The target is an antibiotic biosynthesis monooxygenase family protein from Pseudomonas.

Target sequence: MFARVMTIQIQSGKLEEATAVYRDYVLPVARQQKGFVSALLLTDARTGKAVSTTVWETEANQNADAANGYIQRELARIGTLIVTPPTQEAFEVSVHTYS

Starting nanobody binder, numbered sequentially along its chain: QVQLQESGGGLVQAGGSLRLSCAASGHTENILVMGWFRQAPGKEREFVGAISWDSDITSYADSVKDRFTISRDNAKNTVYLEMNNLKPEDTAVYYCAAWVFYLLKNGNFDITRYWGQGTQVTVSS

Predicted structure:
């Protein structure tokens, strides 16, 4: 499994709106992509920092998700709510567990 | 690469109006957002407003809300800032900014921010 981690600085007072865009528009589209496994959005209301983690079955699935234009469209949708360009990193998932 | 060219700055009396333009050239098909920042003397550069490149979704700083309007013309790769009811505290160098998406060789992506050179807006009392 492979993960993309995005770090986002959200504009002051826009955290709730950005969370709603992720939940209602970004996530439903991501869940329909081939190889989607799971997603987490972490937020810190004190700082406006958010971290999005998406998990894919294969590296090819993750790369296709980046290349098909869907991420670009979703970033354009939320881009007015963020302060600086997001950073992102890709990882192989070495350990995965749940309760 | 993306180049940003601003125009429309100048001197205006308080209560007046001014319209700034910013034209993007180069690799413009992957623009995500365009917007405006400003920097007054002795202050840090601050966000003014931004517009999504594929929709009319906008965002504004509280200090300019209801006075400033951002619009776009994708055919000309141009963003506009219409400034109304100008105040002396709006005096600043106004910078155009664009966020551009790049797909990398490794199947990853990057987002790069580009700046214009700035245009001076001076509001006299």
């Amino acid at each position: 499994m492979f993960a993309r981690v995005m770090t986002i600085q959200i504009q002051s007072g826009k955290l709730e709106e950005a969370t709603a865009v992720y939940r209602d528009y970004v996530l439903p589209v991501a869940r329909q992509q081939k190889g989607f496994v799971s997603a987490l959005l972490l937020t810190d209301a004190r700082t406006g920092k958010a971290v999005s983690t998406t998990v894919w079955e294969t590296e090819a699935n993750q790369n296709a998700d980046a290349a098909n234009g869907y991420i670009q469209r979703e970033l354009a949708r939320i881009g007015t709510l963020i302060v600086t360009p997001p950073t992102q990193e890709a990882f192989e998932v070495s350990v995965h567990t749940y309760s | 690469q993306v180049q940003l060219q601003e125009s429309g700055g100048g001197l205006v009396q308080a209560g007046g109006s001014l319209r700034l333009s910013c034209a993007a050239s180069g690799h413009t098909e992957n623009i995500l957002v365009m917007g405006w920042f400003r920097q007054a003397p002795g202050k840090e550069r601050e966000f003014v407003g931004a517009i999504s490149w594929d929709s009319d979704i906008t965002s504004y700083a509280d200090s300019v809300k209801d006075r400033f309007t951002i619009s776009r013309d994708n055919a000309k790769n141009t963003v506009y800032l219409e400034m109304n009811n100008l105040k002396p505290e709006d005096t600043a160098v106004y910078y155009c900014a664009a966020w551009v998406f790049y797909l990398l060789k490794n199947g990853n992506f990057d987002i790069t921010r580009y700046w214009g050179q700035g245009t001076q807006v001076t509001v006299s009392s």

All structures and binding effects here are computed estimates, and none has been tested by experiment.

## Candidate 1

In the computational model, do Leu32Ala, Ser52Gly, Trp99Gly and Gly107Pro tighten or loosen the complex?

Prediction: They loosen it greatly, and the starting sequence remains the working design.

In the starting binder, Leu32 of CDR1 rests against target Gln72, Leu75 and Ala76, while Ser52 of CDR2 hydrogen-bonds to the target's Ala76 backbone. In CDR3, Trp99 covers target Gly79 and the loop from Ile82 to Pro85, and Gly107 grazes the surface. The variant cannot be placed reliably. Removing so much side chain plausibly hollows out the interface, though no single swap can be blamed.

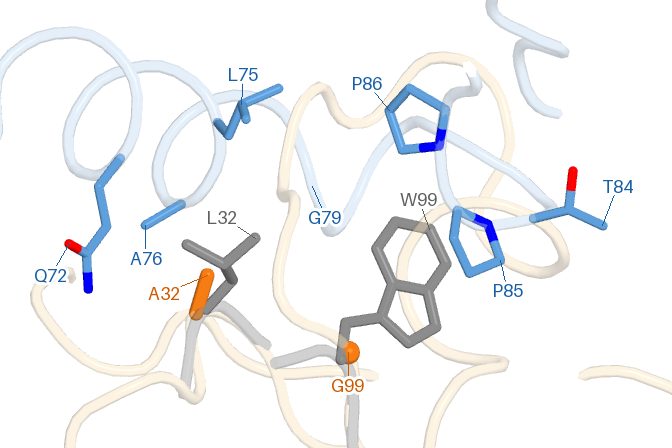
Trp99Gly and Leu32Ala laid onto the earlier pose near target Gln72, Leu75 and Pro85, with old side chains gray, new ones orange and target residues blue. The close-ups each come from a single predicted structure, whose polar contacts are dashed; a bond that most other predictions lack is treated as absent in the text.

## Candidate 2

After Ile51Arg, Asp54Gly, Ile111Leu and Arg113Ser, is the binder expected to bind more or less avidly?

Prediction: Apparently neither, so the working design stays.

Binder positions 51 and 54 have little contact to lose. Ile111 touches target Leu75, Pro85 and Pro86, whereas leucine keeps only Pro86. Ser113 meets target Pro85 as the arginine did. Elsewhere, binder Trp99 leaves target Val83 and framework Phe47 picks it up, so small gains and losses may cancel.

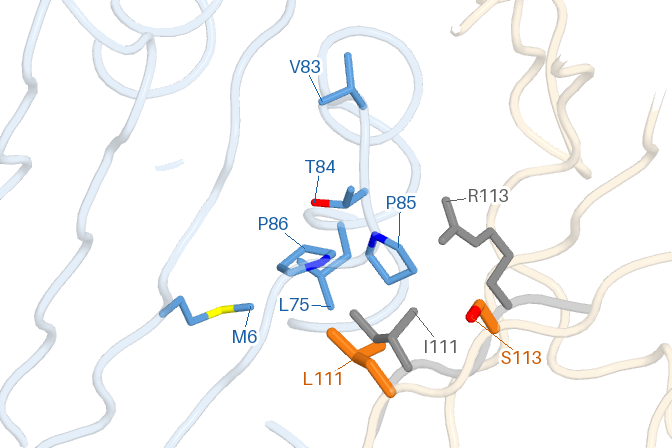
Ile111Leu and Arg113Ser beside target Leu75, Pro85 and Pro86.

## Candidate 3

Do Glu29Tyr, Val33Thr, Ser59His and Arg113Met make this a weaker binder in the model?

Prediction: Yes, a weaker binder, and the swaps are dropped.

Binder Ser59 lies against target Thr80 and hydrogen-bonds to its backbone, an arrangement a bulky histidine may not reproduce. Val33, which touches target Gly79, turns polar. Glu29 only brushes target Gln72, and Arg113 leans on target Pro85. The variant has no dependable pose, so the cause stays open.

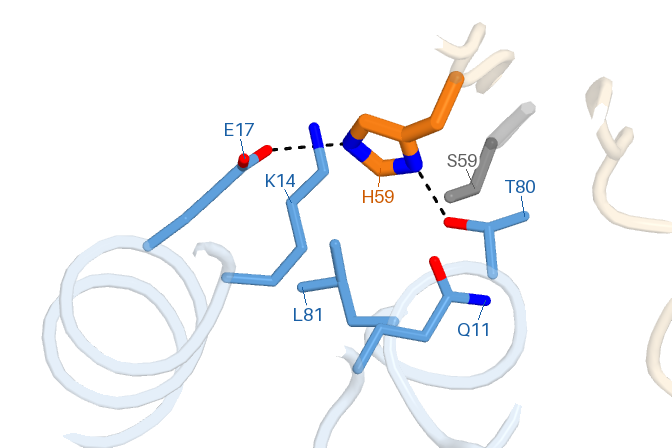
Ser59His near target Gln11, Lys14 and Thr80.

## Candidate 4

Trp99Gln with Asn106Tyr: keep or toss, on predicted binding?

Prediction: Either, as binding is about the same. The working design is unchanged.

Of the target patch under the binder's tryptophan, glutamine retains only Pro85. Tyr106 skims target Asn63 just as asparagine did. Meanwhile the backbone of binder Gly107 gains a hydrogen bond to target Arg4, which may offset the lost packing. Tryptophan itself appears dispensable.

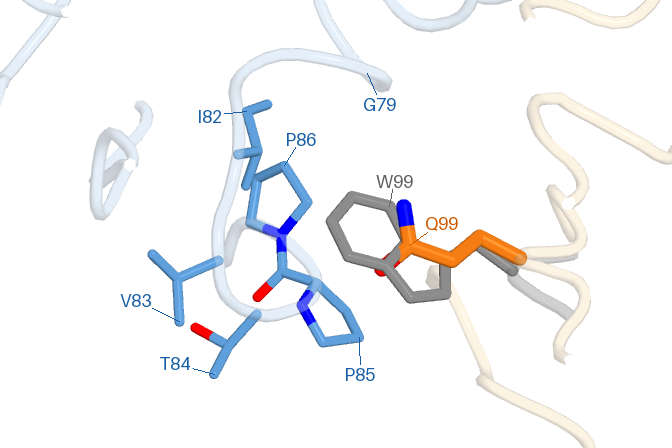
Trp99Gln beside target Gly79 and the Ile82 to Pro86 loop.

## Candidate 5

Where does the variant with Thr58His, Ser59Glu, Trp99Val and Asn108Ile land relative to the working design?

Prediction: Below it, and it is set aside.

Binder Thr58 and Asn108 make only glancing contacts, but Ser59 bonds to the target's Thr80 backbone and Trp99 spans the neighbouring loop. Glutamate cannot normally donate a hydrogen bond as serine does, and valine has little reach. Either could matter, but the model gives no trustworthy placement to check.

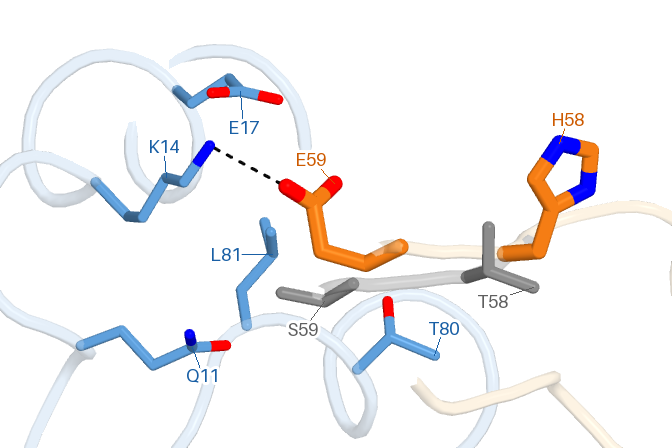
Ser59Glu and Thr58His near target Gln11, Lys14 and Thr80.

## Candidate 6

Does Trp99Phe turn this into a better or a worse binder in the model?

Prediction: A better binder, and it becomes the working design.

The binder's phenylalanine gives up target Gly79 and Val83 but keeps Ile82, Thr84 and Pro85. The hydrogen bond from binder Gly107 to target Arg4 appears again. A smaller aromatic ring may preserve the useful nonpolar packing while letting CDR3 settle. In this design, binder Arg113 also hydrogen-bonds to the target's Val83 backbone.

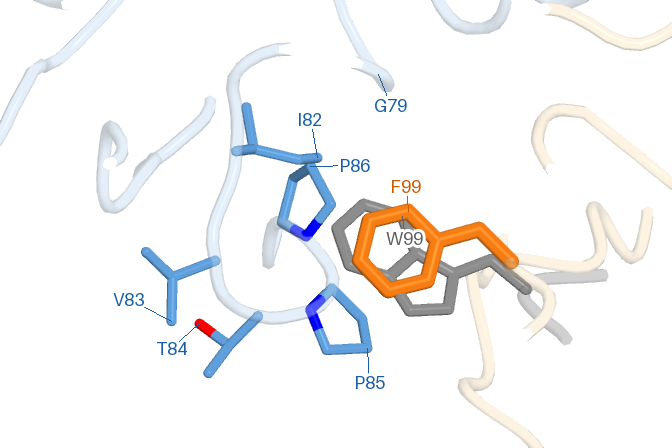
Trp99Phe against target Ile82, Thr84 and Pro85.

## Candidate 7

Do Glu29Asp, Asn30Asp, Val33Leu and Arg113His tighten or loosen the modelled complex?

Prediction: They loosen it, and none is kept.

Binder Val33 touches target Ala76, Gly79 and Thr80, but leucine meets only Gly79. His113 stays on target Pro85 without the bond to Val83, and both aspartates lose a faint contact with target Gln72. The hydrogen bonds made by binder Ser52 and Gly107 also vanish, suggesting a cost spread across the interface.

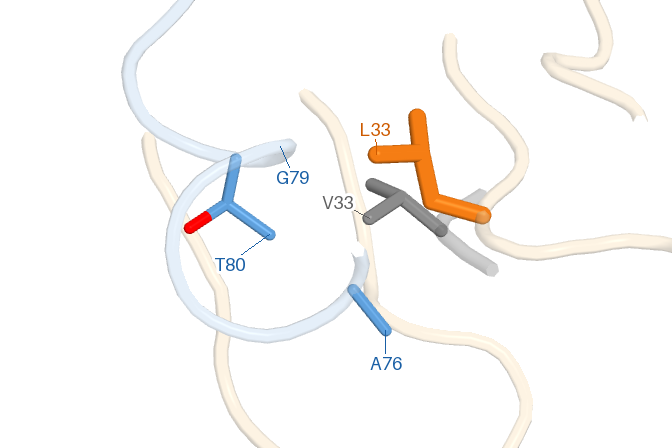
Val33Leu beside target Ala76, Gly79 and Thr80.

## Candidate 8

After Ser52Glu, is the binder expected to hold the target more or less avidly?

Prediction: Neither, it seems, so the working design keeps its serine.

The binder's glutamate trades a hydrogen bond to the target's Ala76 backbone for simple contact with that residue, and binder Leu32 slips off target Leu75. The serine's bond evidently is not essential, perhaps because the longer side chain compensates by packing.

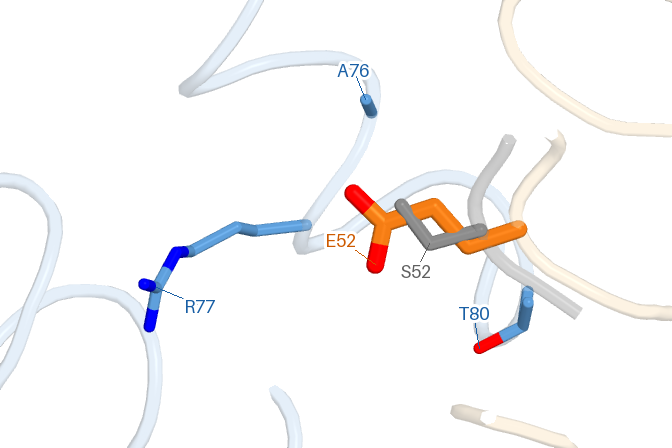
Ser52Glu near target Ala76, Arg77 and Thr80.

## Candidate 9

Is the binder weaker in the model with Ser52Glu, Ile57Arg, Asn106Pro and Ile111Val?

Prediction: Stronger, in fact, and all four swaps enter the working design.

Binder Glu52 again rests on target Ala76. Arg57 keeps isoleucine's contact with target Arg77, although it brings two positive charges together. Val111 releases target Leu75 but holds Pro85 and Pro86, and Pro106 hardly meets target Asn63.

The contacts do not explain the gain. Proline may stiffen CDR3, and Glu52 may temper the added charge. Since Ser52Glu alone was neutral, the benefit probably needs at least one of the other swaps.

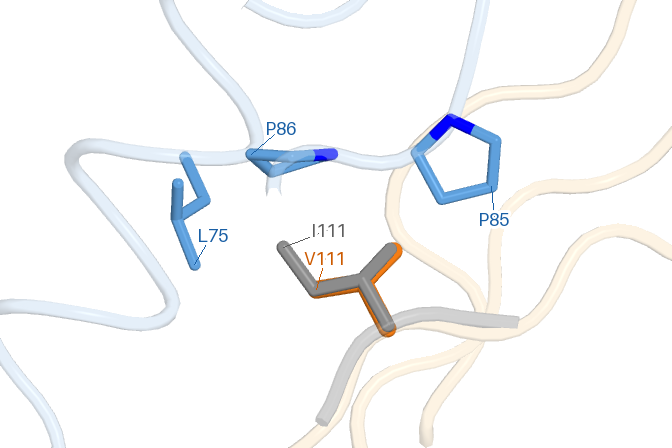
Ile111Val beside target Leu75, Pro85 and Pro86.

## Candidate 10

Arg113Gln: keep or toss, as far as computed binding goes?

Prediction: Toss; binding worsens sharply.

Binder Arg113 bonds to the target's Val83 backbone and lies against Pro85. Glutamine holds no lasting contact, and the pose shifts. Arginine's long reach and hydrogen-bond donors seem to secure this edge. Serine was tolerated here in candidate 2, but among other swaps and before the Val83 bond had appeared, so the dependence may be specific to the later designs.

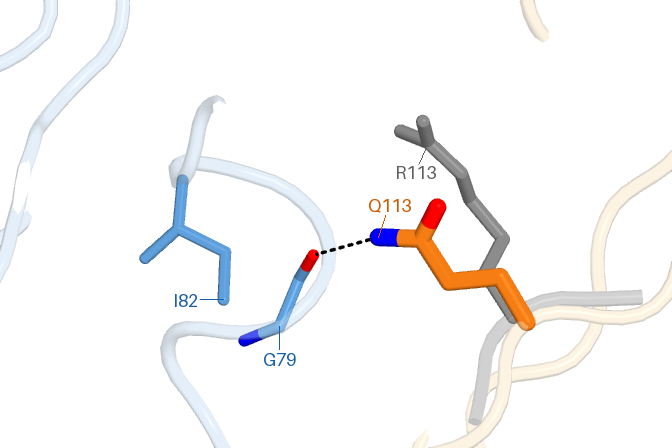
Arg113Gln with the old binder laid onto the new pose, near target Gly79 and Ile82.

## Candidate 11

Where do Leu32Lys, Val33Leu, Arg57Lys and Val111Ile place the binder relative to the working design?

Prediction: Far below it, so nothing carries forward.

No credible pose emerges. Lysine at binder position 32 puts a charge where leucine met target Gln72, Leu75 and Ala76, and Leu33 adds bulk by target Gly79 and Thr80. These seem likelier causes than Lys57, which preserves the charge, or Ile111, which restores the starting residue, but none is tested alone.

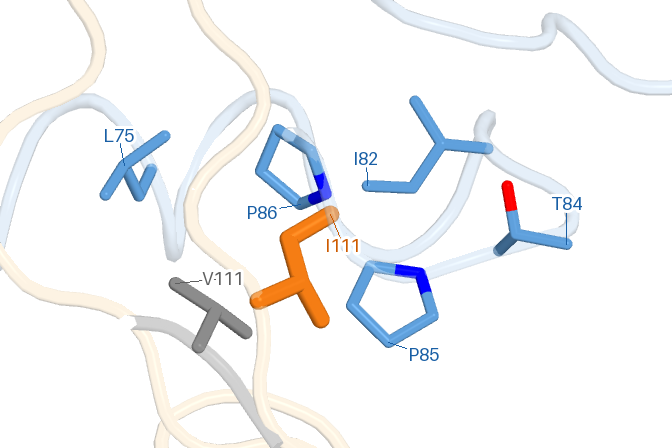
Val111Ile laid onto the earlier pose, near target Leu75, Pro85 and Pro86.

## Candidate 12

Are Leu32Arg, Phe101Leu, Asn108Tyr and Arg113Asp expected to give a better or a worse binder?

Prediction: A much worse binder, and the working design stands.

Binder Leu32 and Phe101 share the helix surface at target Gln72 and Leu75; one becomes charged and the other loses its ring. Asn108, which now hydrogen-bonds to target Gln88, becomes bulky. Aspartate cannot replace Arg113 as a donor to the target's Val83 backbone. With so much disturbed and no convincing pose, the effects cannot be separated.

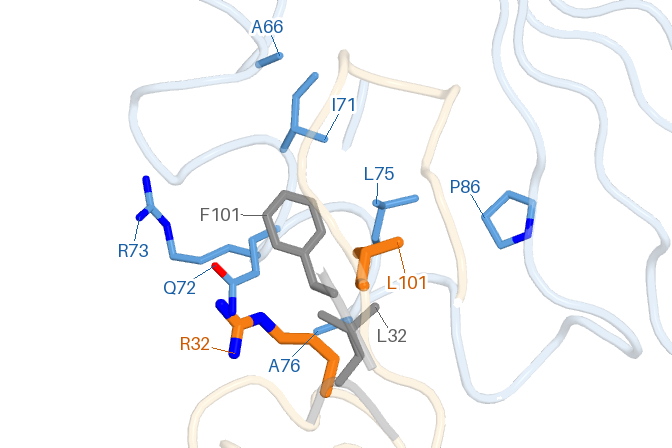
Leu32Arg and Phe101Leu laid onto the earlier pose, by target Gln72, Leu75 and Ala76.

## Candidate 13

In the model, do Met34Val and Lys105Pro tighten or loosen the complex?

Prediction: They tighten it, and both join the working design.

Neither binder position keeps in contact with the target, before or after, so contacts offer no explanation. Valine may alter how CDR1 is supported, and a proline beside Pro106 may restrain CDR3 in a useful shape. Either swap, or both, could be responsible.

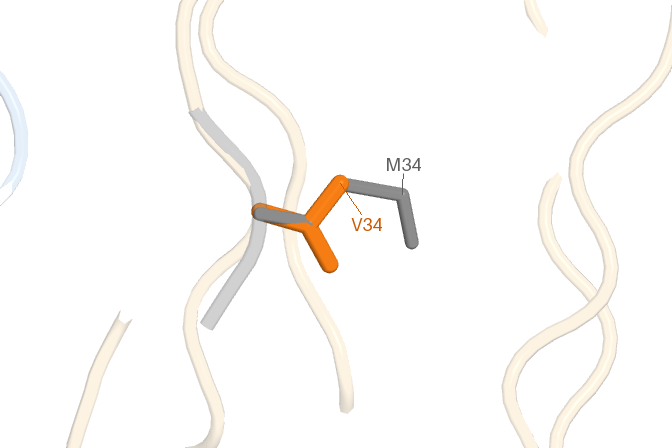
Met34Val, with no target residue close enough to be drawn.

## Candidate 14

With Glu52Ser, Phe99Arg, Pro106Ser and Arg113Gln, is modelled binding more or less avid?

Prediction: Less avid, it seems, and the swaps are discarded.

Binder Ser52 regains its bond to target Ala76. Arg99 bonds to the backbone of target Gly79 and Ile82 but leaves Thr84, while Ser106 stays marginal. Gln113 touches target Pro85 without bonding to Val83, and the link from binder Gly107 to target Arg4 goes. Even with further bonds to target Gln72 and Gln11, the new polar contacts apparently cannot repay what is lost.

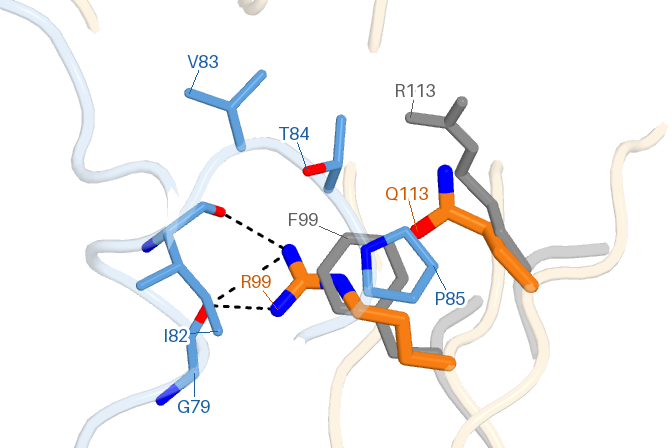
Phe99Arg and Arg113Gln along target Gly79, Ile82, Val83 and Pro85.

## Candidate 15

Does Leu32Val make the modelled binder weaker?

Prediction: Yes, far weaker, so leucine stays.

The binder adopts a different pose, in which valine touches target Arg73 and Ala76 instead of Gln72, Leu75 and Ala76. Being nonpolar is apparently not enough: leucine's length and shape seem to matter. That fits the poor predictions with alanine, lysine and arginine here, although those came with other swaps.

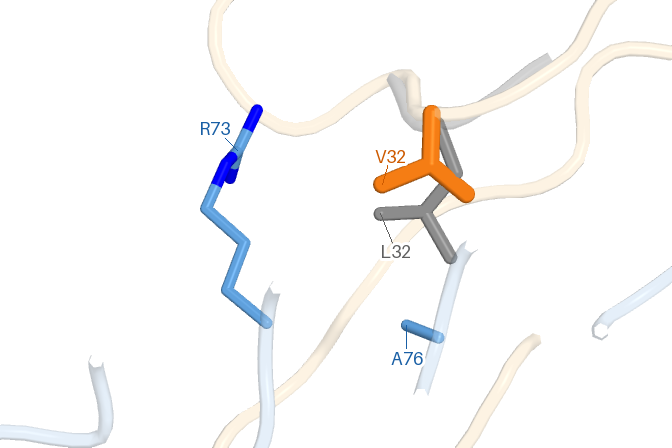
Leu32Val with the old binder laid onto the new pose, beside target Arg73 and Ala76.

## Candidate 16

Phe99Leu: keep or toss, going by predicted binding?

Prediction: Toss; binding falls steeply.

The binder's phenylalanine lies on target Ile82, Thr84 and Pro85, whereas leucine ends up at Thr80 in another pose. A flat ring may suit this loop better than a branched chain. Glutamine was tolerated in an earlier design alongside Asn106Tyr, however, so aromaticity looks favored rather than obligatory.

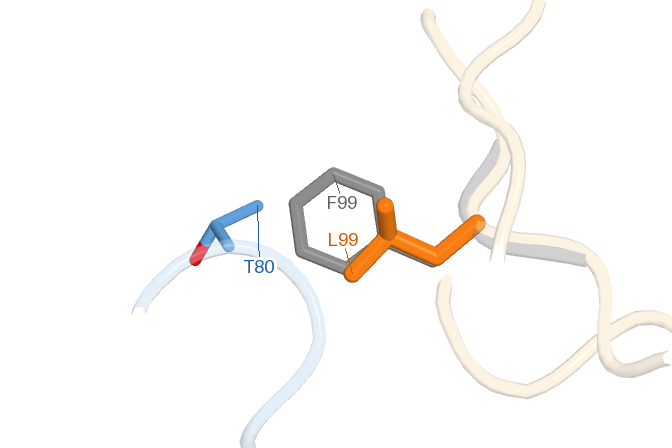
Phe99Leu with the old binder laid onto the new pose, beside target Thr80.

## Candidate 17

Where does the Ala50Gln variant land relative to the working design?

Prediction: Well below it, and alanine is retained.

Binder Ala50 in CDR2 sits against target Thr80. Glutamine adds hydrogen bonds to Thr80 and the target's Arg77 backbone, but the pose moves. Binder Ser59 loses both its bond and its packing with Thr80, and Phe99 leaves target Thr84. The larger side chain probably wedges apart a close fit.

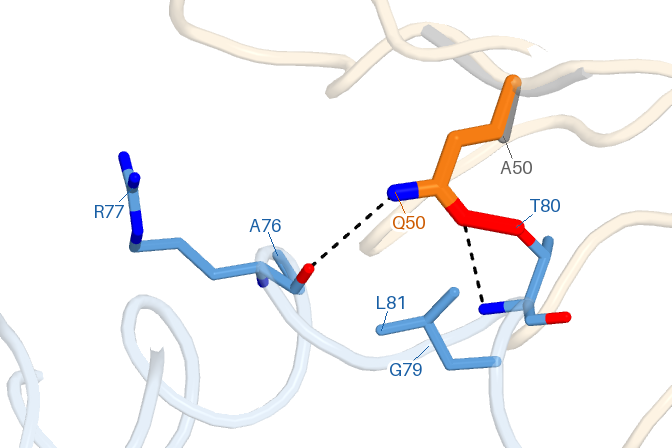
Ala50Gln with the old binder laid onto the new pose, near target Arg77 and Thr80.

## Candidate 18

Do Arg57Lys, Ser59Asp, Gly107Leu and Thr112Leu yield a better or a worse binder in the model?

Prediction: A far worse binder, and the swaps are left out.

The variant finds no reliable placement. Lys57 keeps a positive charge near target Arg77, and binder Thr112 only grazed target Pro85. More suspect are Asp59, a poor partner for the Thr80 backbone that serine bonded to, and Leu107, which may distort the binder backbone that bonds to target Arg4. Neither is isolated.

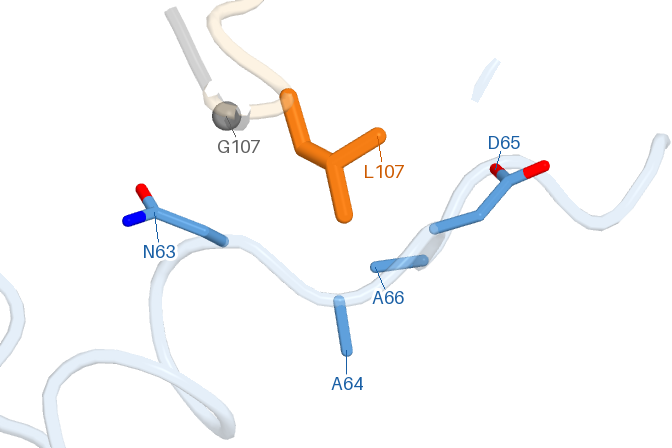
Gly107Leu near target Asn63, Ala64, Asp65 and Ala66.

## What the predictions favor

The best design is candidate 13, carrying Met34Val, Ser52Glu, Ile57Arg, Trp99Phe, Lys105Pro, Asn106Pro and Ile111Val. It is predicted to bind far better than the start, with moderate confidence in its interface.

Final sequence: QVQLQESGGGLVQAGGSLRLSCAASGHTENILVVGWFRQAPGKEREFVGAIEWDSDRTSYADSVKDRFTISRDNAKNTVYLEMNNLKPEDTAVYYCAAFVFYLLPPGNFDVTRYWGQGTQVTVSS

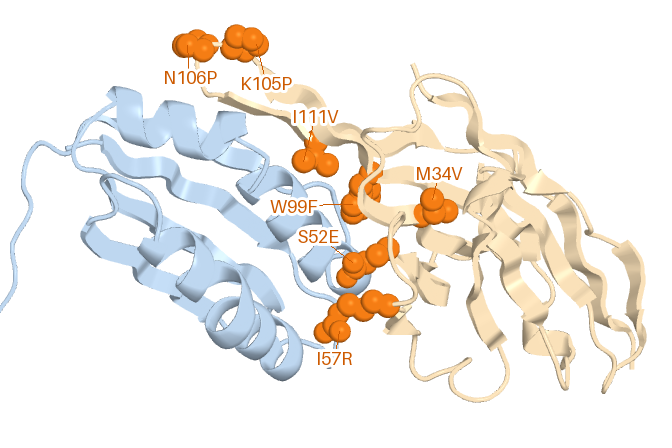
The final complex, with the target pale blue, the binder pale orange and side chains that differ from the start as orange spheres.

Against the target helix bearing Gln72, Leu75 and Ala76, the predictions favor leucine at binder position 32, accompanied by Phe101. Near target Gly79 and Thr80 they favor small side chains: Ala50 most clearly, and probably Val33 and the hydrogen-bonding Ser59. Along the target's Ile82 to Pro86 loop they favor phenylalanine at 99, a compact nonpolar residue at 111, and arginine at 113 to reach the Val83 backbone.

Binder Phe109, never varied, lies against target Arg4, Met6, Ile71, Leu75 and Gln88, with Gly107 and Asn108 adding hydrogen bonds nearby. Position 52 accepts serine or glutamate, and prolines at 105 and 106 may help indirectly, though each arrived with other swaps.

The predictions argue against shortening Leu32, enlarging Ala50, putting leucine at 99 or glutamine at 113, and adding hydrogen bonds at the expense of the existing fit.